Mutating a nanobody against ketopantoate hydroxymethyltransferase

The target is ketopantoate hydroxymethyltransferase from Bacillota, possibly a single domain of it: MIPITFLEDVADYVDGRITKVVLNGYYEITDFDVKQVREGIINMEYKVHNGAVPLITLIELRDSSNNVISSNNVYVPITTDTIITQTIRVKEG

The starting binder is a nanobody (VHH) of 124 residues: QVQLVESGGGSVQAGGSLRLSCAASGSISSFLLMAWFRQAPGKGREGVAVIYAAGGSYDAVKGRFTISQDNAKNTLYLQMNSLKPEDTAMYYCAAAARPTTLGWDNLPNAIDYWGQGTQVTVSS

Structure prediction before any mutation:
Amino acid sequence: MIPITFLEDVADYVDGRITKVVLNGYYEITDFDVKQVREGIINMEYKVHNGAVPLITLIELRDSSNNVISSNNVYVPITTDTIITQTIRVKEG
Amino acid sequence: QVQLVESGGGSVQAGGSLRLSCAASGSISSFLLMAWFRQAPGKGREGVAVIYAAGGSYDAVKGRFTISQDNAKNTLYLQMNSLKPEDTAMYYCAAAARPTTLGWDNLPNAIDYWGQGTQVTVSS
């Protein structure tokens, strides 16, 4: 059993590595409204402005070297300013 | 130093179809996206369809146009169905090789390579 304090340290590391959101492999968002770790959960919120992309088909979280940390296939039409909320839970296998 | 050359434009009656082609002089697999834009007289260029290297595509005309590509032929396509007179414009092939923070409304300013354009005229 890995202690919760160590899982929180791992989550802090992952949060530190995430520097941007990349939509559809092309459109970058670097401003997060929320980006924090609490109880081993990384919570992120960011805005996708109307006019950024008409349709999101892929959401990636990347580091500053463009390594993919998280990748999700989605289908999200953007017709108004939209807030995206994501969580990452660090847990023992 | 990529060249994009469009073909397949022409005149057609409303309700008709056309297929545009865009031949690239280099490998299209190096682009993050390819797109078709159009420009009517006195207007700016507007995006009509986009295909992403990461997967997925979108068209701005509610499913009437289908964008596709053939990587082996280094060719981008636009199948245009149910054409309307308001679709009359010069159509441009476009490609981007770099990520951007520019939104869809400003996408032309993030395009790295443009074709010369092909005219599509739809008569009523």

Residues are numbered sequentially along each chain, with no antibody numbering scheme. All structures and effects on binding described here are computed predictions, and none is measured.

The site takes in the target's Y26–E28 strand, the neighbouring N24, and a loop running through G51, A52, P54 and T57. At the start, binder residues L32 and L33 (CDR1), Y52 (CDR2), and A96, T100 and L107 (CDR3) rest against target Y26. The CDR3 backbone also hydrogen-bonds to both strand and loop. Each trial mutates the current lead, initially the starting binder, and its mutations are kept only if the variant ranks higher.

1. What happens with Y52T and Y58F in CDR2, where Y52 lies against target N24 and Y26, and Y58 against target P54? Result: The variant ranks lower than the starting binder, which remains the lead. It has no reliable modelled pose. Threonine may be too short to reach the surface that Y52 covers, while phenylalanine keeps the ring at 58 but loses its hydroxyl. Either change could be responsible.

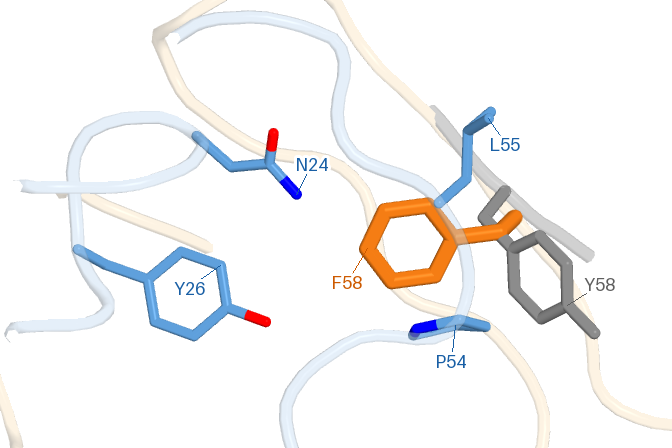
Y58F near target N24, Y26, P54 and L55, with the old side chain gray, the new one orange and target residues blue. The close-ups each come from a single predicted structure, whose polar contacts are dashed; a bond that most other predictions lack is treated as absent in the text.

2. How does the binder fare with Y52E and L102D, which replace the CDR2 ring on target N24 and Y26 and a CDR3 leucine that only grazes target Y27? Result: The pair is predicted to improve binding and gives the new lead. E52 still lies against target N24 and Y26 and now hydrogen-bonds to both, while D102 stays peripheral. Binder A54 settles against target N24 and L58, and binder W104 gains a hydrogen bond to target Y26. In exchange, binder G55 loses its backbone bond to target T57, and binder A96 and T100 stop packing against target Y26. Glutamate plausibly suits the polar amide and hydroxyl here, though the trial does not isolate its effect.

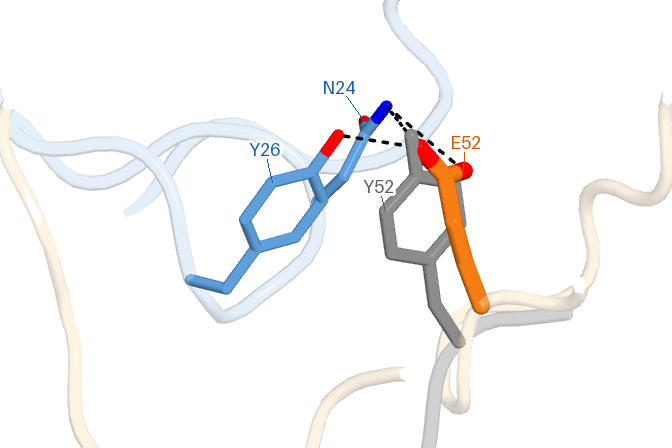
Y52E beside target N24 and Y26.

3. What follows from L33K and D105E? In the current lead, L33 in CDR1 touches target Y26, while D105 in CDR3 hydrogen-bonds to target H49 and meets target G51 through packing and a backbone bond. Result: The variant ranks far lower, and the prediction cannot place it with confidence. Lysine may bring an unwelcome charge against the aromatic ring, or glutamate's extra carbon may spoil the geometry at target H49.

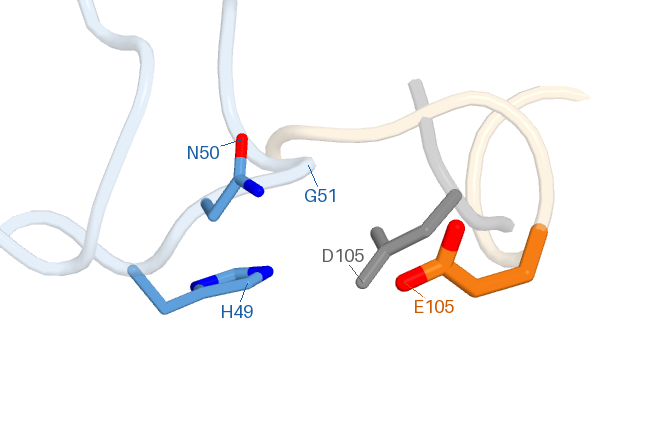
D105E, overlaid on the lead's pose, with target H49, N50 and G51.

4. What do A54T and T100E do? Binder A54 in CDR2 sits against target N24 and L58, with a backbone bond to target T57, and binder T100 in CDR3 pairs its backbone with target Y26 and E28. Result: Together they underperform badly in silico, leaving no dependable pose. A branched threonine might crowd the space that alanine fills, and glutamate at 100 might be repelled by target E28.

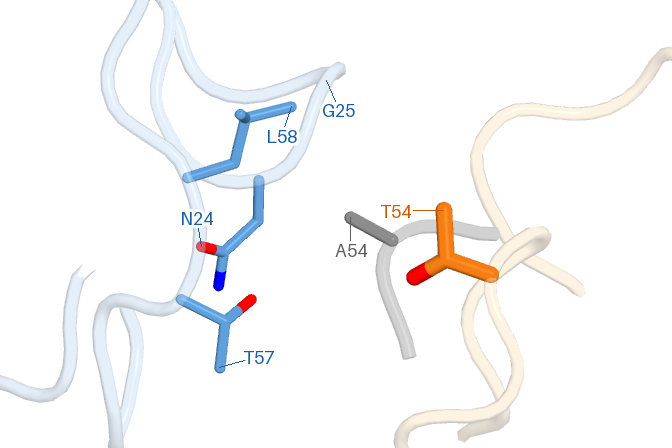
A54T, overlaid on the lead's pose, with target N24, G25, T57 and L58.

5. How do P99F and D102L compare with the current lead, whose CDR3 has P99 against target Y26 and E28, and D102 just brushing target Y27? Result: They are predicted to impair binding severely, and the pose becomes uncertain. The starting binder docks with leucine at 102, so suspicion falls more on P99F, which replaces a compact, backbone-restraining ring with a bulky aromatic group.

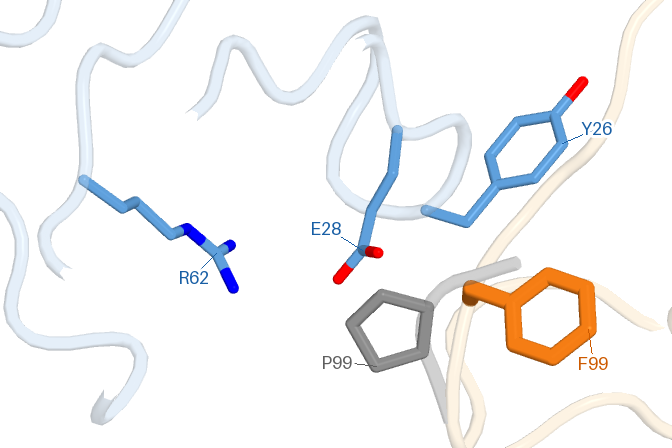
P99F, overlaid on the lead's pose, with target Y26, E28 and R62.

6. What comes of E52N and Y58M in CDR2, given that E52 hydrogen-bonds to target N24 and Y26, and Y58 rests on target P54? Result: This variant falls far lower in the ranking, with no trustworthy complex. Asparagine is shorter than glutamate and may not reach the same partners. Methionine, for its part, lacks a flat face to lay against a proline.

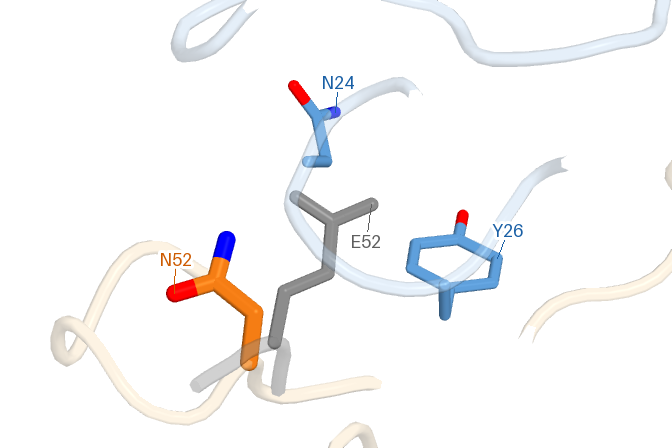
E52N, overlaid on the lead's pose, with target N24 and Y26.

7. What is the effect of combining L32F, E52S and P99L across the three CDRs? All three original residues touch target Y26, with E52 also bonding to target N24 and P99 also touching target E28. Result: The combination is predicted to impair binding greatly and yields no convincing pose. Added bulk at 32, shorter reach at 52 and a looser backbone at 99 are all possible causes.

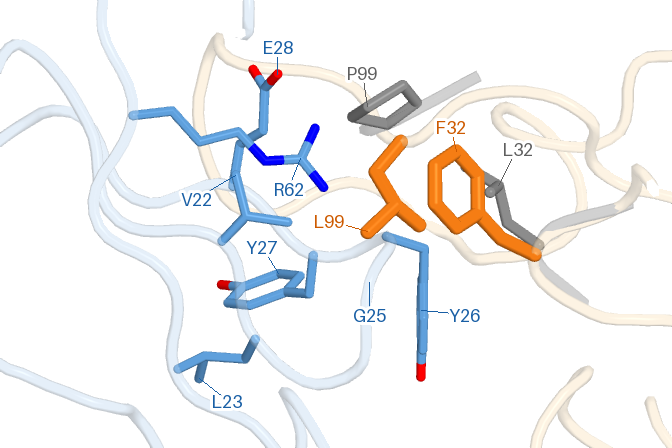
P99L and L32F, overlaid on the lead's pose, with target residues including Y26, Y27, E28 and R62.

8. What does T101K do alone, at a CDR3 position where threonine leans on target E28? Result: It outperforms the current lead in silico and takes its place. K101 keeps the contact with target E28 and extends to target T30, packing against it and forming a hydrogen bond. The longer reach probably helps, and a positive charge may be welcome near the acidic E28, although no salt bridge is seen.

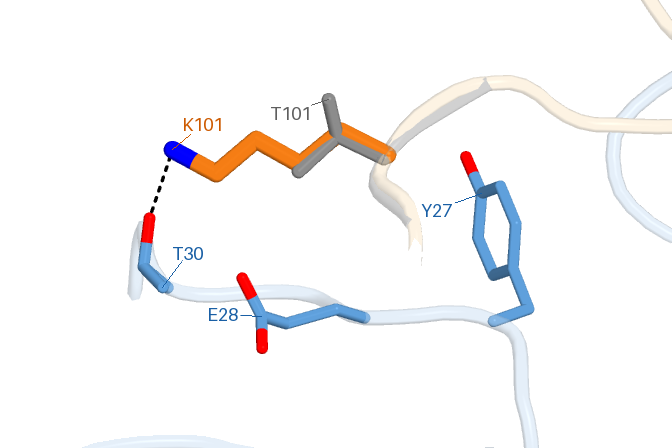
T101K with target Y27, E28 and T30.

9. What happens when CDR3 receives A96I, K101T and D102Y? At this point A96 has no lasting target contact, K101 touches target E28 and bonds to target T30, and D102 skims target Y27. Result: The variant ranks higher and becomes the lead. I96 packs against target Y26, whereas the restored T101 only brushes target Y27 and E28, and Y102 stays marginal. Binder A54 also makes its backbone bond to target T57, and binder W104 adds contact with target V53. A larger hydrophobic side chain filling space beside target Y26 is a plausible explanation, but no mutation can be credited alone. The bond to target T30 appears dispensable in this setting.

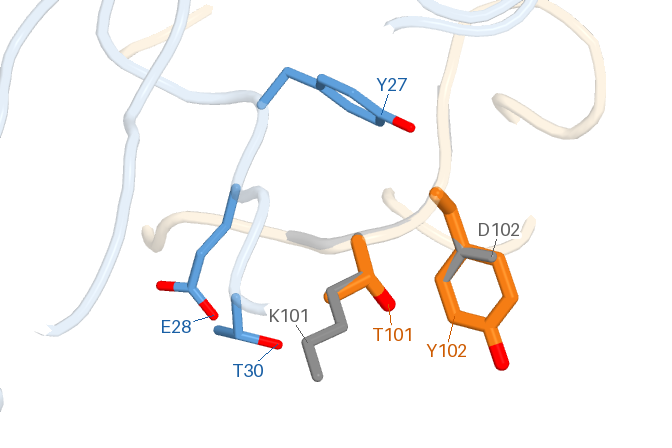
K101T and D102Y with target Y27, E28 and T30.

10. How do T100P and D105G affect CDR3, where T100 makes backbone bonds to target Y26 and E28, and D105 bonds to target H49 and G51? Result: The pair underperforms by a wide margin in silico. The nanobody adopts a different pose, in which P100 has no stable target contact and G105 makes a backbone bond to target R89. Proline has no backbone NH to donate to the strand, and glycine has no side chain to offer target H49, so both changes could undermine the earlier arrangement.

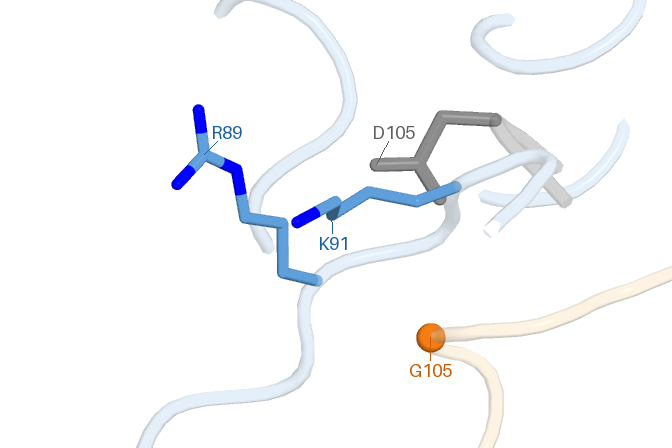
D105G with target R89 and K91, the lead overlaid on the variant's pose.

11. What about P99I by itself, replacing the CDR3 proline that lies against target E28? Result: A large impairment of binding is predicted, with no well-defined pose. Isoleucine retains hydrophobic character, so the loss more likely reflects proline's shape or its restraint of the backbone just before binder T100 pairs with the target strand.

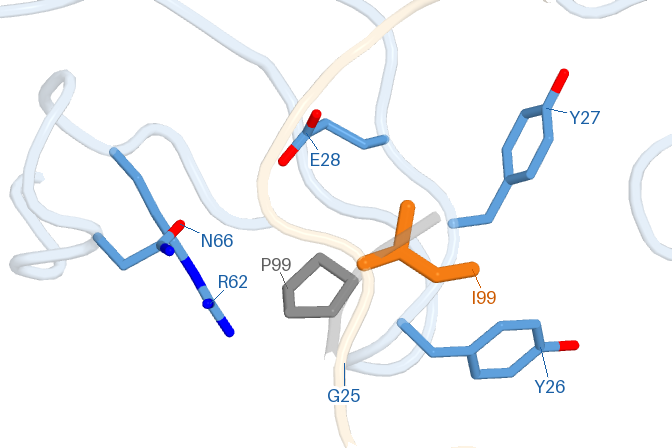
P99I, overlaid on the lead's pose, with target residues including Y26, E28, R62 and N66.

12. Where do P99A, Y102I and D105Y leave the binder? In CDR3, P99 touches target E28, Y102 grazes target Y27, and D105 engages target H49 and G51. Result: The variant ranks far lower, and its placement is unreliable. Alanine gives up proline's rigidity, and tyrosine puts a large ring where a short acid bonds to histidine. Position 102 seems a less likely cause, since leucine, aspartate and tyrosine have each served there in a lead.

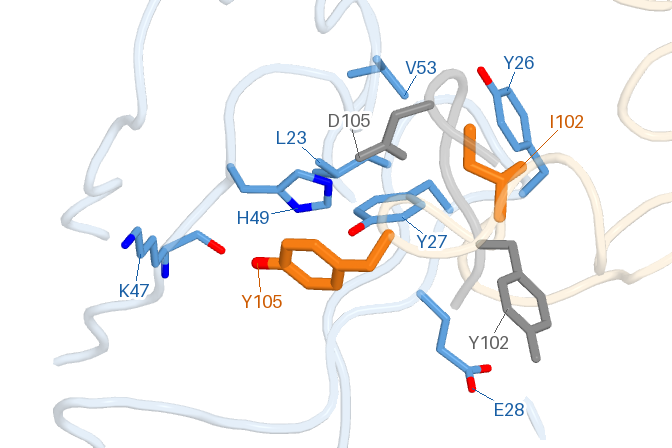
D105Y and Y102I, overlaid on the lead's pose, with target residues including Y27, E28, K47 and H49.

13. What does T101F change, at a CDR3 threonine that now makes only glancing contact with target Y27 and E28? Result: It underperforms heavily in silico, and no credible pose emerges. The light contacts of T101 do not explain so large a loss. Lysine was accommodated here in an earlier lead, so the problem may be a rigid, hydrophobic ring rather than length.

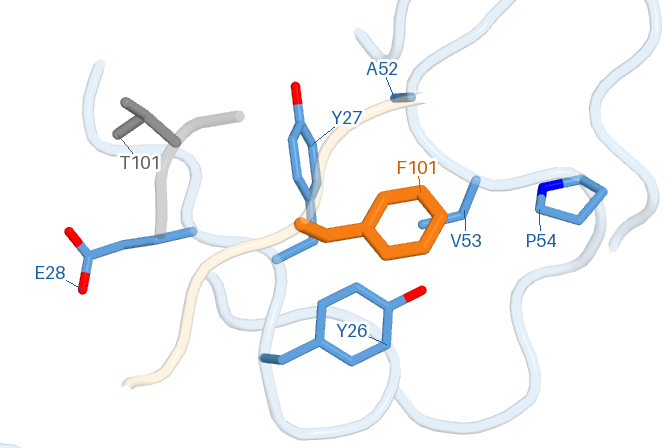
T101F, overlaid on the lead's pose, with target residues including Y26, Y27 and E28.

14. What is the outcome of W104G? This CDR3 tryptophan hydrogen-bonds to target Y26, lies along target A52, V53 and P54, and makes backbone bonds to target G51 and A52. Result: The mutation is predicted to impair binding sharply, and the model finds no secure pose. The indole probably ties the target's strand and loop into one binding surface. Glycine could still form backbone bonds, but it supplies none of the side-chain packing.

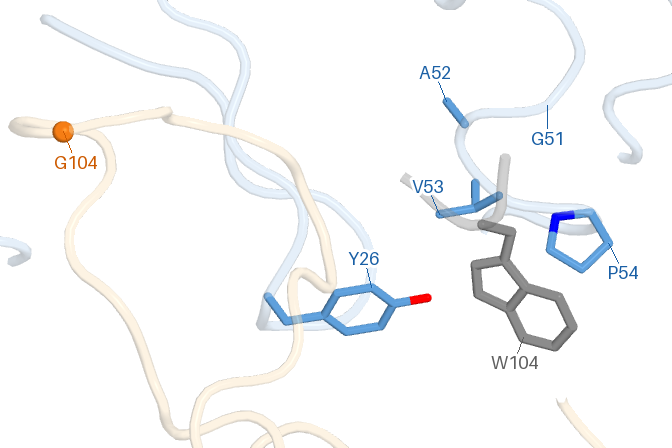
W104G, overlaid on the lead's pose, with target Y26, G51, A52, V53 and P54.

15. How does D105G behave alone, at the CDR3 aspartate that bonds to target H49 and sits against target G51? Result: It ranks far lower, without a settled pose. This mutation is therefore enough for a large predicted loss even without the T100P that accompanies it in trial 10. Losing the bond to target H49 and loosening the backbone beside target G51 may both contribute.

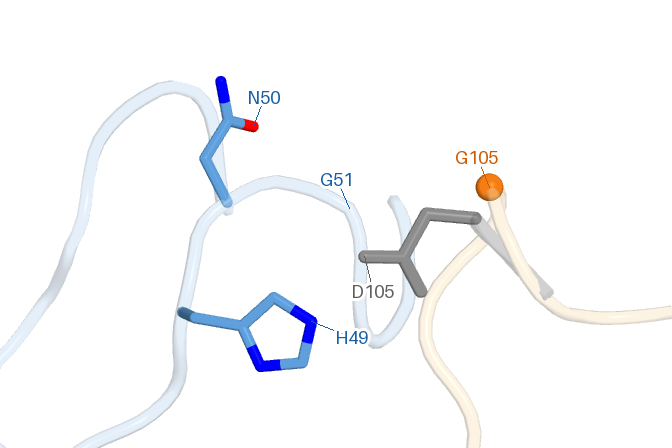
D105G, overlaid on the lead's pose, with target H49, N50 and G51.

16. What does G103A do at a CDR3 glycine in light contact with target Y27, G51 and A52? Result: The variant underperforms greatly in silico and cannot be docked with confidence. Such faint contacts say little about why. The loop may need backbone angles that favor glycine, or there may be no room for even a methyl group.

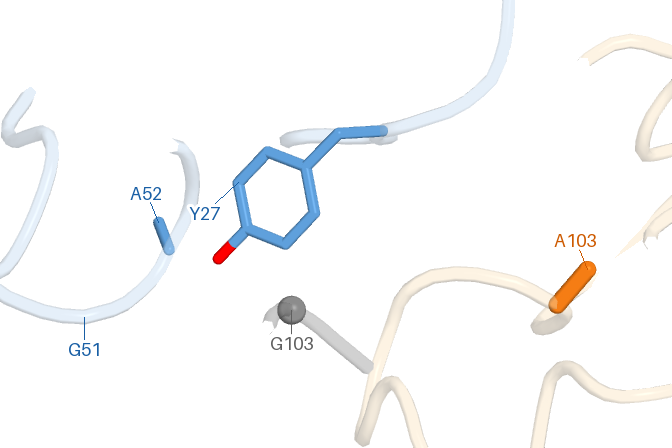
G103A, overlaid on the lead's pose, with target Y27, G51 and A52.

17. What results from P99D, which puts an acid in place of the CDR3 proline against target E28? Result: Binding is predicted to be strongly impaired, and the pose is again indeterminate. Repulsion from target E28 may play a part, but the uncharged isoleucine also ranks far lower, so loss of the proline ring is the likelier shared cause.

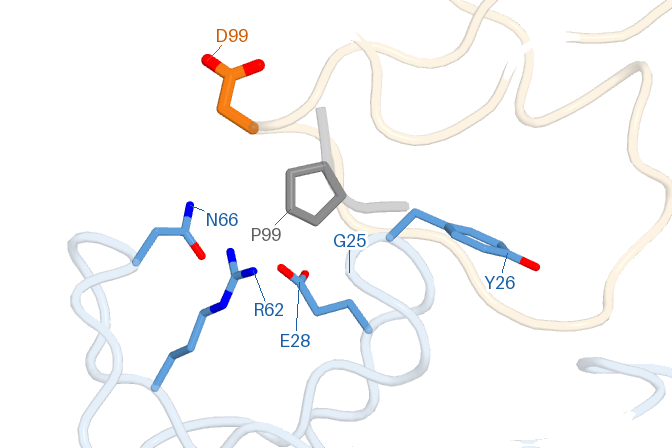
P99D, overlaid on the lead's pose, with target residues including Y26, E28, R62 and N66.

The best design overall is the lead from trial 9, which differs from the start by Y52E, A96I and L102Y. It ranks far higher than the starting binder and has a confidently predicted interface.

Its sequence is: QVQLVESGGGSVQAGGSLRLSCAASGSISSFLLMAWFRQAPGKGREGVAVIEAAGGSYDAVKGRFTISQDNAKNTLYLQMNSLKPEDTAMYYCAAIARPTTYGWDNLPNAIDYWGQGTQVTVSS

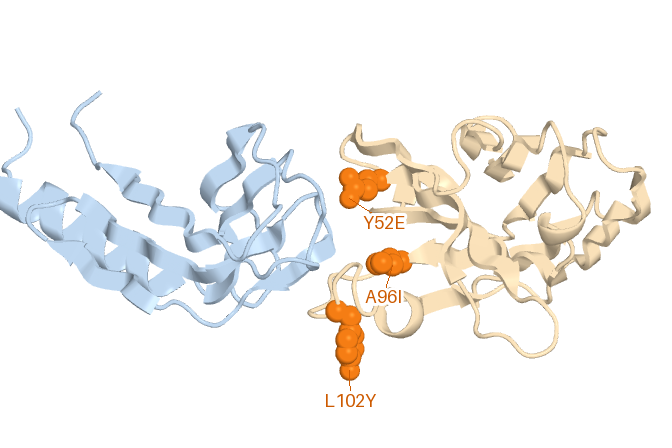
The whole final complex, with the target pale blue, the binder pale orange and the side chains that differ from the start as orange spheres.

The predictions favor a binder that surrounds target Y26, with aliphatic side chains at L32, L33 and I96 and hydrogen bonds from E52 and W104. In CDR2, the favored design uses E52 to reach target N24 as well, a small A54 beside target N24, T57 and L58, and an aromatic Y58 on target P54. Support for these CDR1 and CDR2 choices, and for I96, comes from combined mutations, so their individual importance is uncertain.

The clearest predicted preferences lie in CDR3, where single mutations argue for keeping proline at 99, glycine at 103, tryptophan at 104 and aspartate at 105. This loop pairs its backbone with target Y26 and E28 through T100, and with target G51 and A52 through W104 and D105, while D105 also bonds to target H49. Position 101 accommodates the polar threonine or lysine, and position 102 appears the most permissive. The predictions argue against replacing P99, enlarging G103, stripping the side chain from W104 or D105, or placing phenylalanine at 101. With less certainty, they also disfavor proline at 100 and short side chains at 52.